How does a small protein hold on to a surface that is both greasy and charged? The target, a DUF6879 domain-containing protein from Streptosporangiales, offers aromatic and aliphatic side chains interspersed with arginines and acids. A binder has to cover the nonpolar parts without stranding a charge away from water or a partner. Ours is a helical minibinder of 73 residues. Every structure and outcome here is a computed prediction, not a laboratory measurement.

Target sequence: MLSAEEYLDDFWPEFRKIDGVFWKLERVQGFHESRAPARESDWDRSVKLIGDGRPVRRFPCRRIRVVERPVTPYLRWEMHVLALRGGSAEQVRVLDAAEVLDLEGSRRLPELVVLGTTVMYEVTYDSRGAHSGARRIDDPEVIDACRGELDKLFAMGEDLRTYYEREIVPLPAPRTPV

Starting binder: MLKFLRKEYYSSPKTYDEQMREFLDFLESMHKYLDEHDEDDEESEDVEDKLDFIDFHMFSMDFDILIKYFRRF

Predicted complex (target, then binder):
Amino acid sequence: MLSAEEYLDDFWPEFRKIDGVFWKLERVQGFHESRAPARESDWDRSVKLIGDGRPVRRFPCRRIRVVERPVTPYLRWEMHVLALRGGSAEQVRVLDAAEVLDLEGSRRLPELVVLGTTVMYEVTYDSRGAHSGARRIDDPEVIDACRGELDKLFAMGEDLRTYYEREIVPLPAPRTPV
Amino acid sequence: MLKFLRKEYYSSPKTYDEQMREFLDFLESMHKYLDEHDEDDEESEDVEDKLDFIDFHMFSMDFDILIKYFRRF
């Protein structure tokens, strides 16, 4: 089990030499504190700095975002930013939490980051929802099986922009733009 | 006074609004560096990699952890 700093120290060199697809599985609906911008100017600024300035990726990136209803202010902000980036930066698909209920059984899907074929991490959170560290996994058989399961989940998912335009755009804005 | 000094080592004393602004300031400083320097600069490549790393983790990790990690260099 890696602490938060140990995770970043372990991750950073691996991130720079990824051989294959970068996967991210997101199950958390928010942190112990809201991270969505509360002020109009911060919302607009976040959109500009995070949404508009996306560089060309050096490797394929795929993200699966599991969504519970009702959609939280945090997820509205996250999905807004991700939708503005488009598919050139990364492929993002949305799964309703009900679609993974049988798979989850007694335990929710983990927060996962997979760096190609050689290393993956289960990102961990404490009882308050704050990031506490990660479990490093480098067994090739485990990683290969996990990538197969992520492929299945991704195939079940709906394209983020399609989901966003149907489910998020009609909602009232969390704050009035400046 | 001693009642006021409870230690909460795993939570930020900053308000959420302050944390958000500090994070956005941090991102803006990195973008500003890239605007002011050529792409063939080795530090520009390093800043781009840091932005990519932050971008993949900002929706799963506390902003303060990300800022602290990259400012220790």

Each trial mutates the binder and is compared with the baseline, the best design so far.

Trial 1. What does R21K, in the binder's second helix, do?

Result: Predicted affinity is essentially unchanged, and the baseline stays. Binder R21 forms a salt bridge with target D42 but also lies near the like charge of target R39. Lysine gives up both and only grazes target R45, so the lost attraction and the relieved repulsion may cancel.

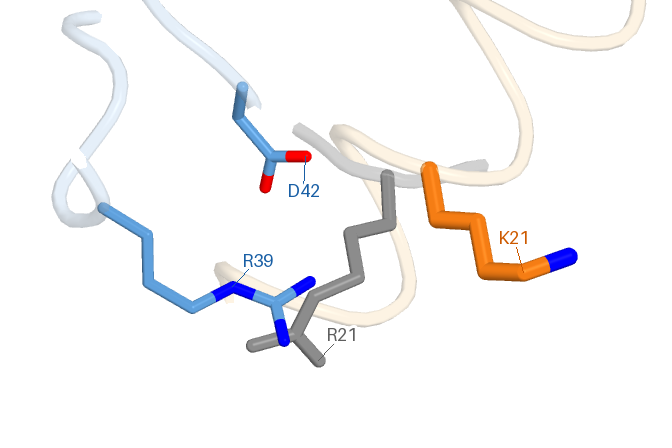
R21K beside target R39 and D42, with the old side chain gray, the new one orange and target residues blue, as in all close-ups. These views use one predicted model apiece and draw its polar contacts as dashes; a bond that most other predictions lack is treated as absent in the text.

Trial 2. How does M58V, in the loop after the third helix, fare?

Result: It is predicted to strengthen binding and joins the baseline. Methionine touches target I50 and W77, with a backbone hydrogen bond to target R35. Valine keeps only I50, which binder L24 now reaches too. A short, branched side chain may steady the loop, though the contacts alone do not explain the gain.

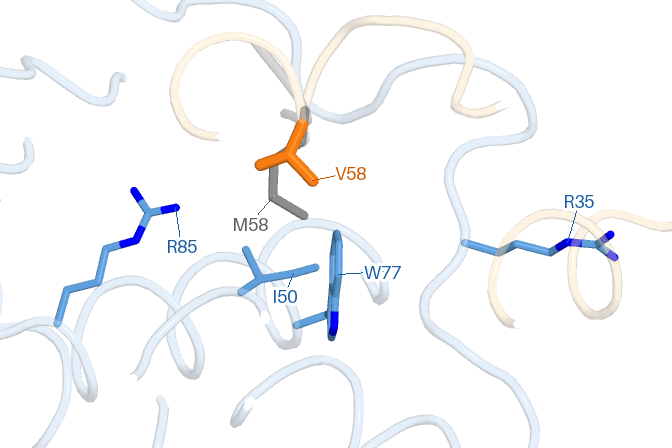
M58V with target R35, I50, W77 and R85.

Trial 3. What happens with R21P?

Result: The mutation is computed to be unfavorable and is dropped. Proline loses the salt bridge to target D42, merely brushing it and target R45. Since lysine loses that bridge at no cost, the likelier culprit is the backbone: proline lacks the amide hydrogen that a helix uses for hydrogen bonding.

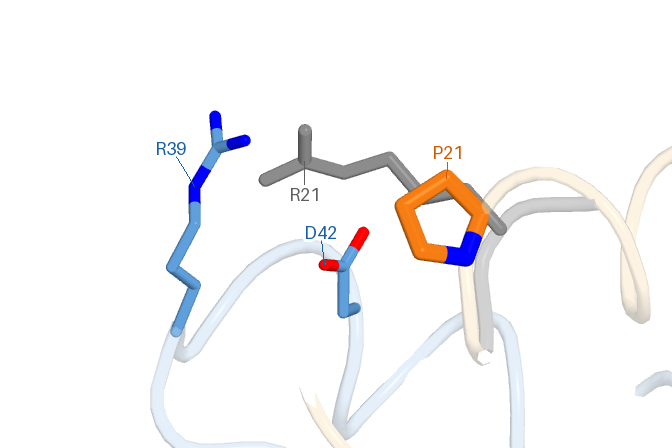
R21P with target R39 and D42.

Trial 4. What about I65T, in the fourth helix?

Result: Predicted affinity increases, and T65 is carried forward. Isoleucine hardly reaches target L8, whereas threonine rests against target H131. Elsewhere, binder D17 gains a salt bridge to target R35, while binder D49 loses one to target R58. A smaller, more polar residue may suit this spot beside a histidine.

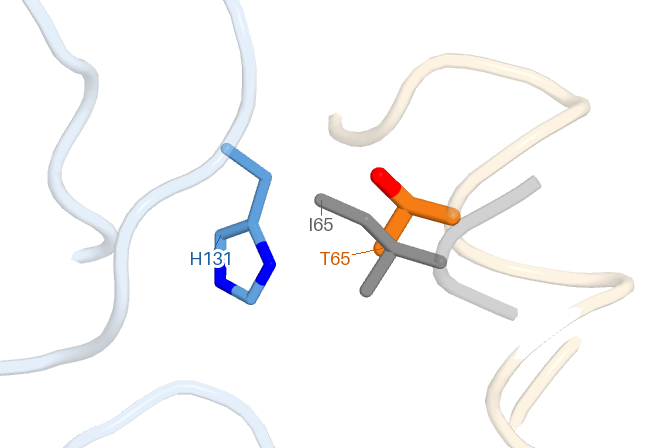
I65T near target H131, with the old binder laid onto the new pose.

Trial 5. How does the second helix take L24R?

Result: Predicted affinity decreases sharply, so leucine stays. Binder L24 nestles among target R45, S46, L49 and I50. With arginine, the binder cannot be placed reliably, leaving no new contacts to read. Plausibly, a long cation fits badly on nonpolar surface next to another arginine.

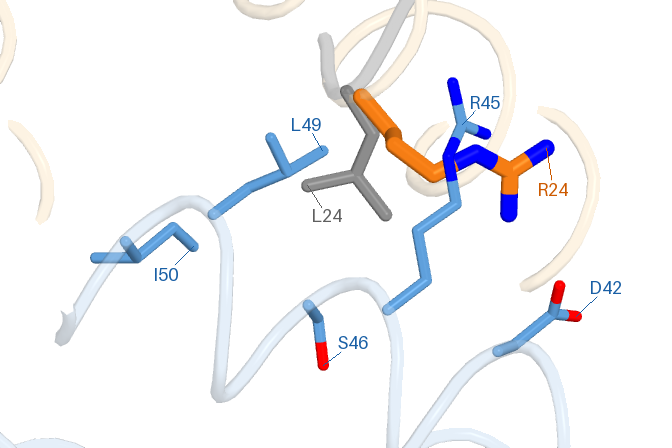
L24R with target D42, R45, S46, L49 and I50, the variant laid onto the earlier design's pose.

Trial 6. What follows from H31P, further along that helix?

Result: This variant is expected to be a weaker binder and is set aside. Histidine only skims target L49, and proline has no consistent partner. More distant contacts vanish too, including that of binder T65 with target H131. With so little lost locally, a disturbed helix is again the likely cause.

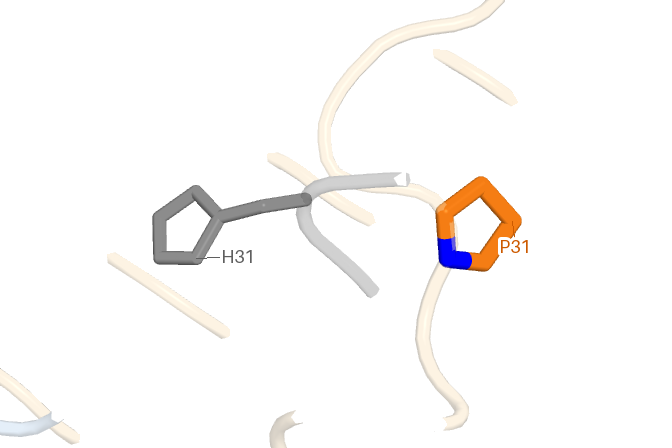
H31P, with the old binder laid onto the new pose and no target residue close enough to draw.

Trial 7. What do S60T and M61S in the loop do together with Y69F in the fourth helix?

Result: The combination is computed to be favorable, and all three enter the baseline. T60 keeps serine's hydrogen bond to target K24, drops those to target E111 and Y125, and touches target H131. S61 largely gives up methionine's hold on target Y7 and H131. F69, lacking tyrosine's hydroxyl, loses hydrogen bonds to target A4 and H131 and lies against target L8, D9 and W12. Binder H57 and L66 also reach target L8. Better nonpolar coverage may explain the gain, but no single mutation can be credited.

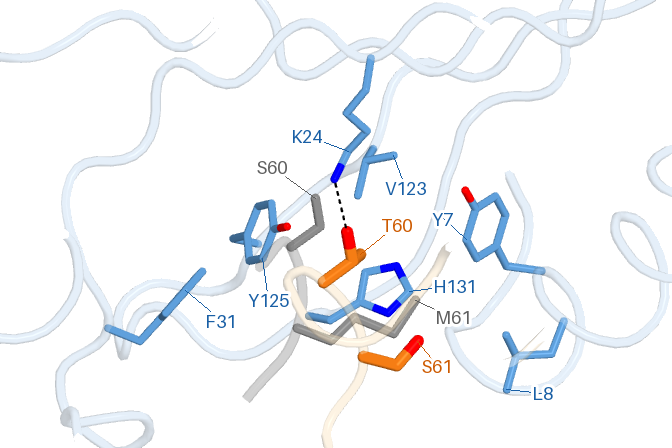
S60T and M61S with target residues including Y7, L8, K24, Y125 and H131.

Trial 8. And D46F with D52E, both in the third helix?

Result: The pair is predicted to strengthen binding and becomes the baseline. Binder D46 has no regular partner, but phenylalanine meets target W12, as binder F73 now does. The longer E52 keeps contact with target F15, adds target P55 and switches its salt bridge from target R57 to R58. Either the aromatic contact or the longer reach could be responsible.

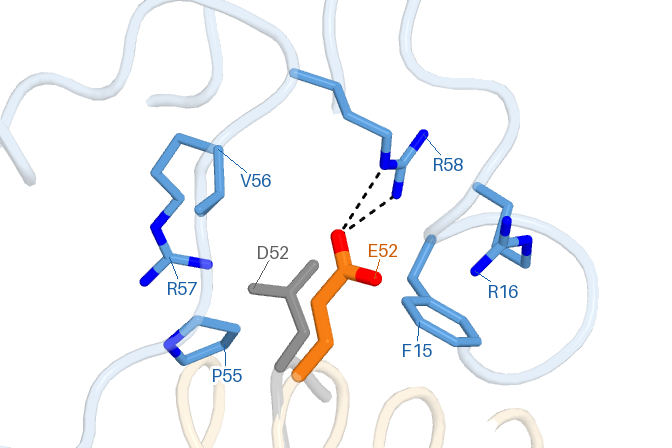
D52E with target residues including F15, P55, R57 and R58.

Trial 9. What does H31K do?

Result: The mutation is computed to be neutral and is not kept. Histidine now lies against target G53; lysine instead touches target L49 and hydrogen-bonds to its backbone. This looks like an even exchange. Lysine suits a helix, which fits the idea that proline's trouble here lies in the backbone.

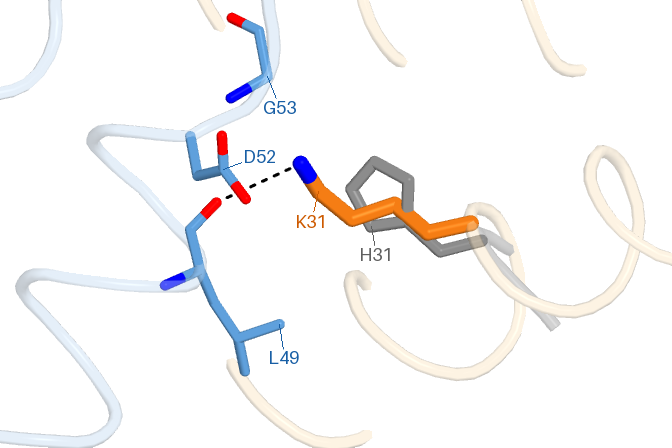
H31K with target L49, D52 and G53.

Trial 10. What comes of D55E, in the third helix?

Result: Predicted affinity decreases, and aspartate remains. Binder D55 touches target P55 and forms salt bridges with target R57 and R85. Glutamate keeps the R57 bridge and gains backbone-mediated hydrogen bonds with target R54 and R85, but loses the R85 bridge. The extra methylene probably puts the charge out of register.

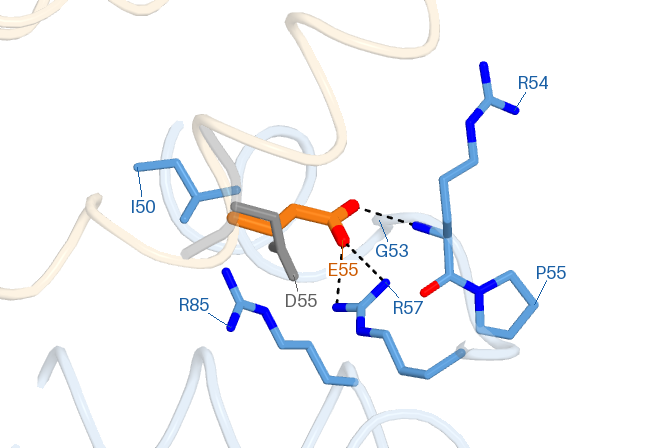
D55E with target residues including R54, P55, R57 and R85.

Trial 11. Suppose H31K comes with R72K, in the fourth helix?

Result: Predicted affinity holds about level, and neither is adopted. K31 again leaves target G53, this time hydrogen-bonding to the backbone of target L49 and D52. Binder R72 pairs with target E5 and D9, while lysine keeps only D9. The E5 bridge seems dispensable in this combination.

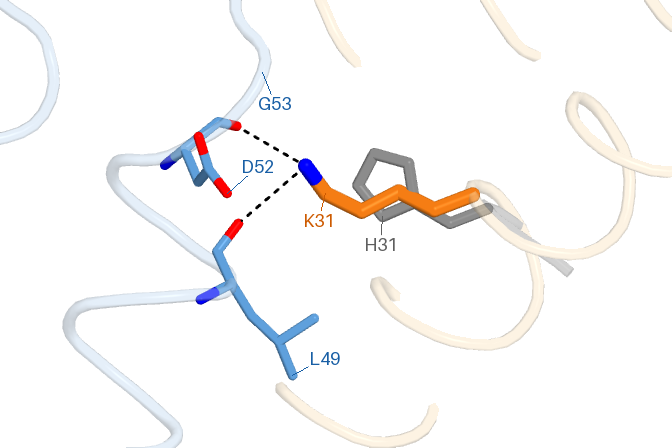
H31K with target L49, D52 and G53.

Trial 12. How do L24N and E52L fare together?

Result: They are predicted to weaken binding greatly, and both are discarded. N24 stays near target R45, S46 and L49 but loses target I50. L52 touches target F15, R57 and F59 but cannot form glutamate's salt bridge to target R58. A polar amide on a greasy patch and an uncharged residue among arginines could each be costly; this trial cannot separate them.

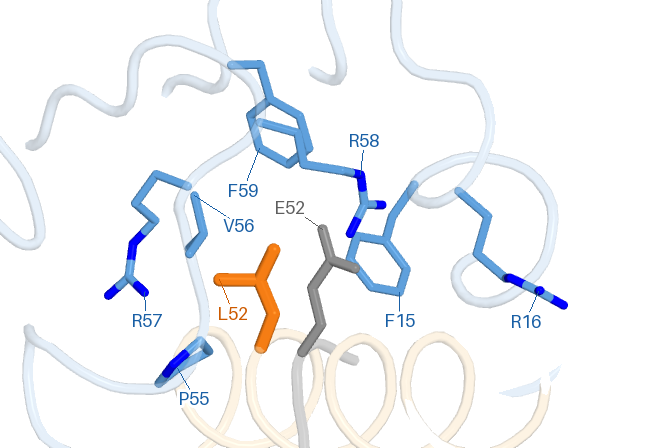
E52L with target residues including F15, R57, R58 and F59.

Trial 13. Does L27I, in the second helix, make a difference?

Result: No clear change in affinity is predicted, so leucine stays. Binder L27 leans on target L49, while isoleucine only brushes target L49 and I50. The precise shape of this nonpolar side chain seems to matter little.

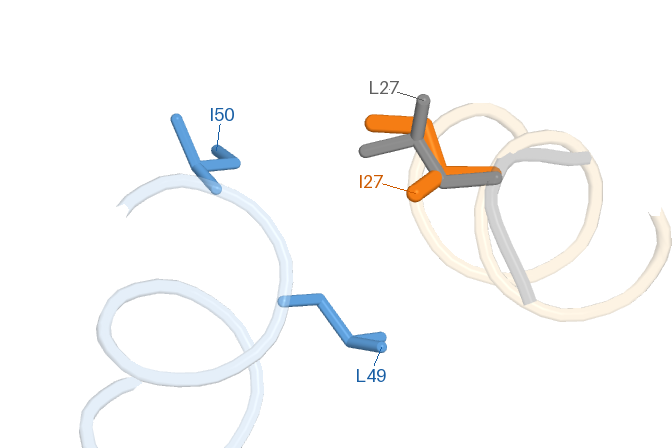
L27I with target L49 and I50.

Trial 14. What is the effect of D55K?

Result: The variant is expected to bind more weakly, and the baseline stands. Lysine forfeits the salt bridges to target R57 and R85 and hydrogen-bonds to the backbone of target L49 and D52 instead. Binder D49 also loses its bridge to target R16. Together with D55E, this suggests that both charge and length matter here.

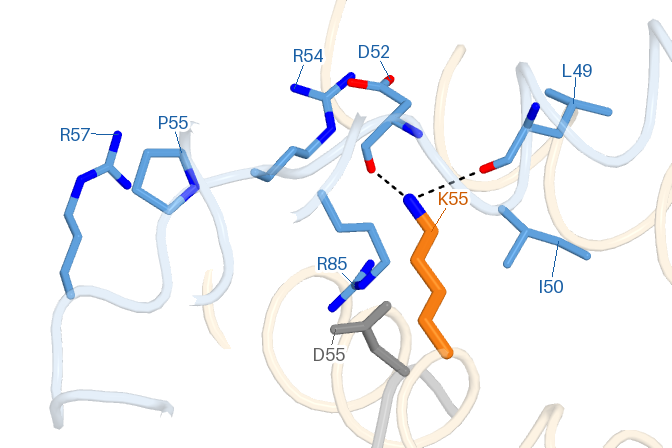
D55K with target residues including L49, D52, R57 and R85.

Trial 15. What about F56I, in the third helix?

Result: Binding is predicted to stay much the same, and the mutation is not retained. Phenylalanine sits among target F11, F15, F22 and F59; isoleucine keeps all but F59. This aromatic pocket apparently accepts an aliphatic partner as well as a ring.

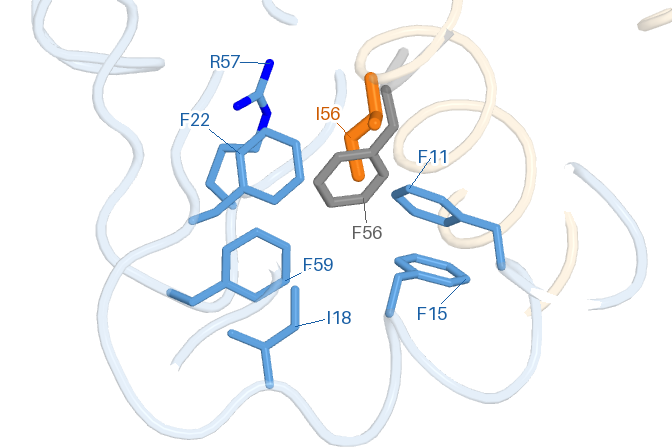
F56I with target residues including F11, F15, F22 and F59.

Trial 16. What if L27I and D55K are combined?

Result: Together they are computed to be unfavorable, and neither is kept. I27 touches target L49 as leucine does. K55 again lacks aspartate's salt bridges and now lies near the like charge of target R85. Since L27I alone is neutral and D55K alone unfavorable, the lysine probably accounts for the loss.

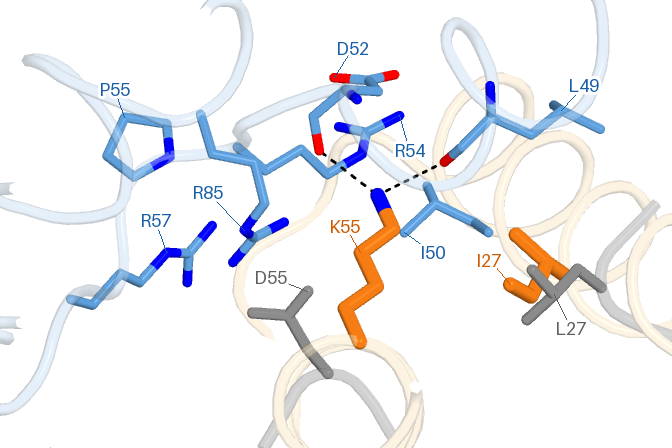
D55K and L27I with target residues including L49, I50, R57 and R85.

Trial 17. How does L24F with D49S compare?

Result: Predicted affinity scarcely moves, leaving the baseline as it is. F24 keeps target R45, S46 and L49, trading target I50 for D42. S49, in the third helix, loses aspartate's salt bridge and only grazes target W12, F15 and R16. Position 24 seems to accept a larger nonpolar residue, although the two effects could offset each other.

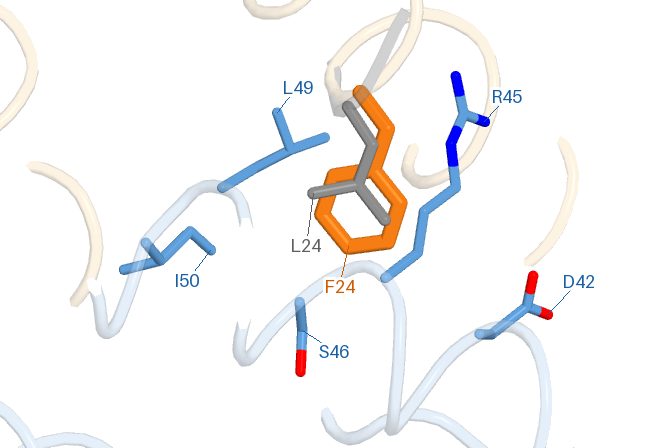
L24F with target D42, R45, S46, L49 and I50.

Trial 18. What do F23L, H31K and F70I do together?

Result: This variant is expected to be a far weaker binder and is not carried forward. In the baseline, binder F23 touches target I50, H31 touches target G53, and F70 touches target W12. The variant has no dependable bound arrangement. H31K alone is neutral, so suspicion falls on losing one or both phenylalanines, which may also support the binder's fold.

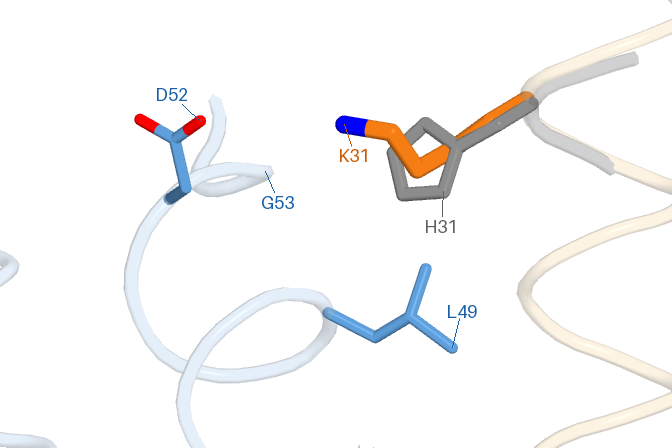
H31K with target L49, D52 and G53, the variant laid onto the earlier design's pose.

The best design is therefore the baseline from trial 8, carrying D46F, D52E, M58V, S60T, M61S, I65T and Y69F. Its interface is modelled with confidence, and it is expected to be a much stronger binder than the starting design.

Final binder: MLKFLRKEYYSSPKTYDEQMREFLDFLESMHKYLDEHDEDDEESEFVEDKLEFIDFHVFTSDFDTLIKFFRRF

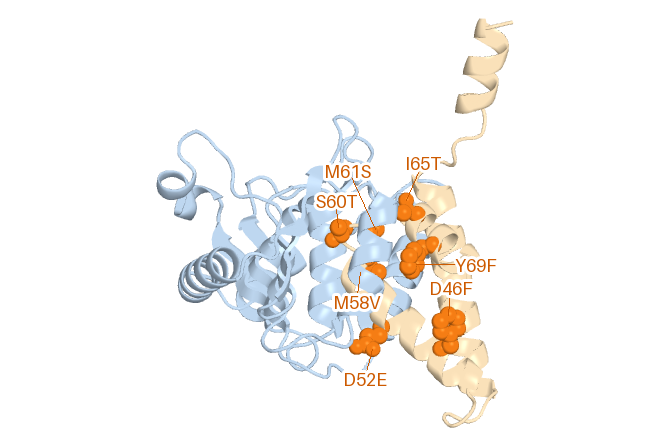
The final complex, with the target pale blue, the binder pale orange and side chains that differ from the start as orange spheres.

So what does this target want? The predictions favor broad nonpolar coverage. Binder F46, F69, F70 and F73 gather around target W12, while binder F53 and F56 meet target F11 and F15, with isoleucine also acceptable at 56. Binder F59 lies against target W77, V81 and L82, though neither it nor F53 is tested by mutation. Target L49 and I50 are covered by binder F23, L24, L27 and V58, and position 24 appears to need a nonpolar side chain. Smaller residues are favored at 58 and 65, valine and threonine respectively.

Among the charges, the predictions favor aspartate at binder position 55, between target R57 and R85, and the best design also sets binder E52 against target R58. Positions 21, 31 and 72 tolerate lysine. The predictions argue against proline in the second helix, arginine at 24 and a longer or positive side chain at 55, as well as the combinations of L24N with E52L and of F23L, H31K and F70I.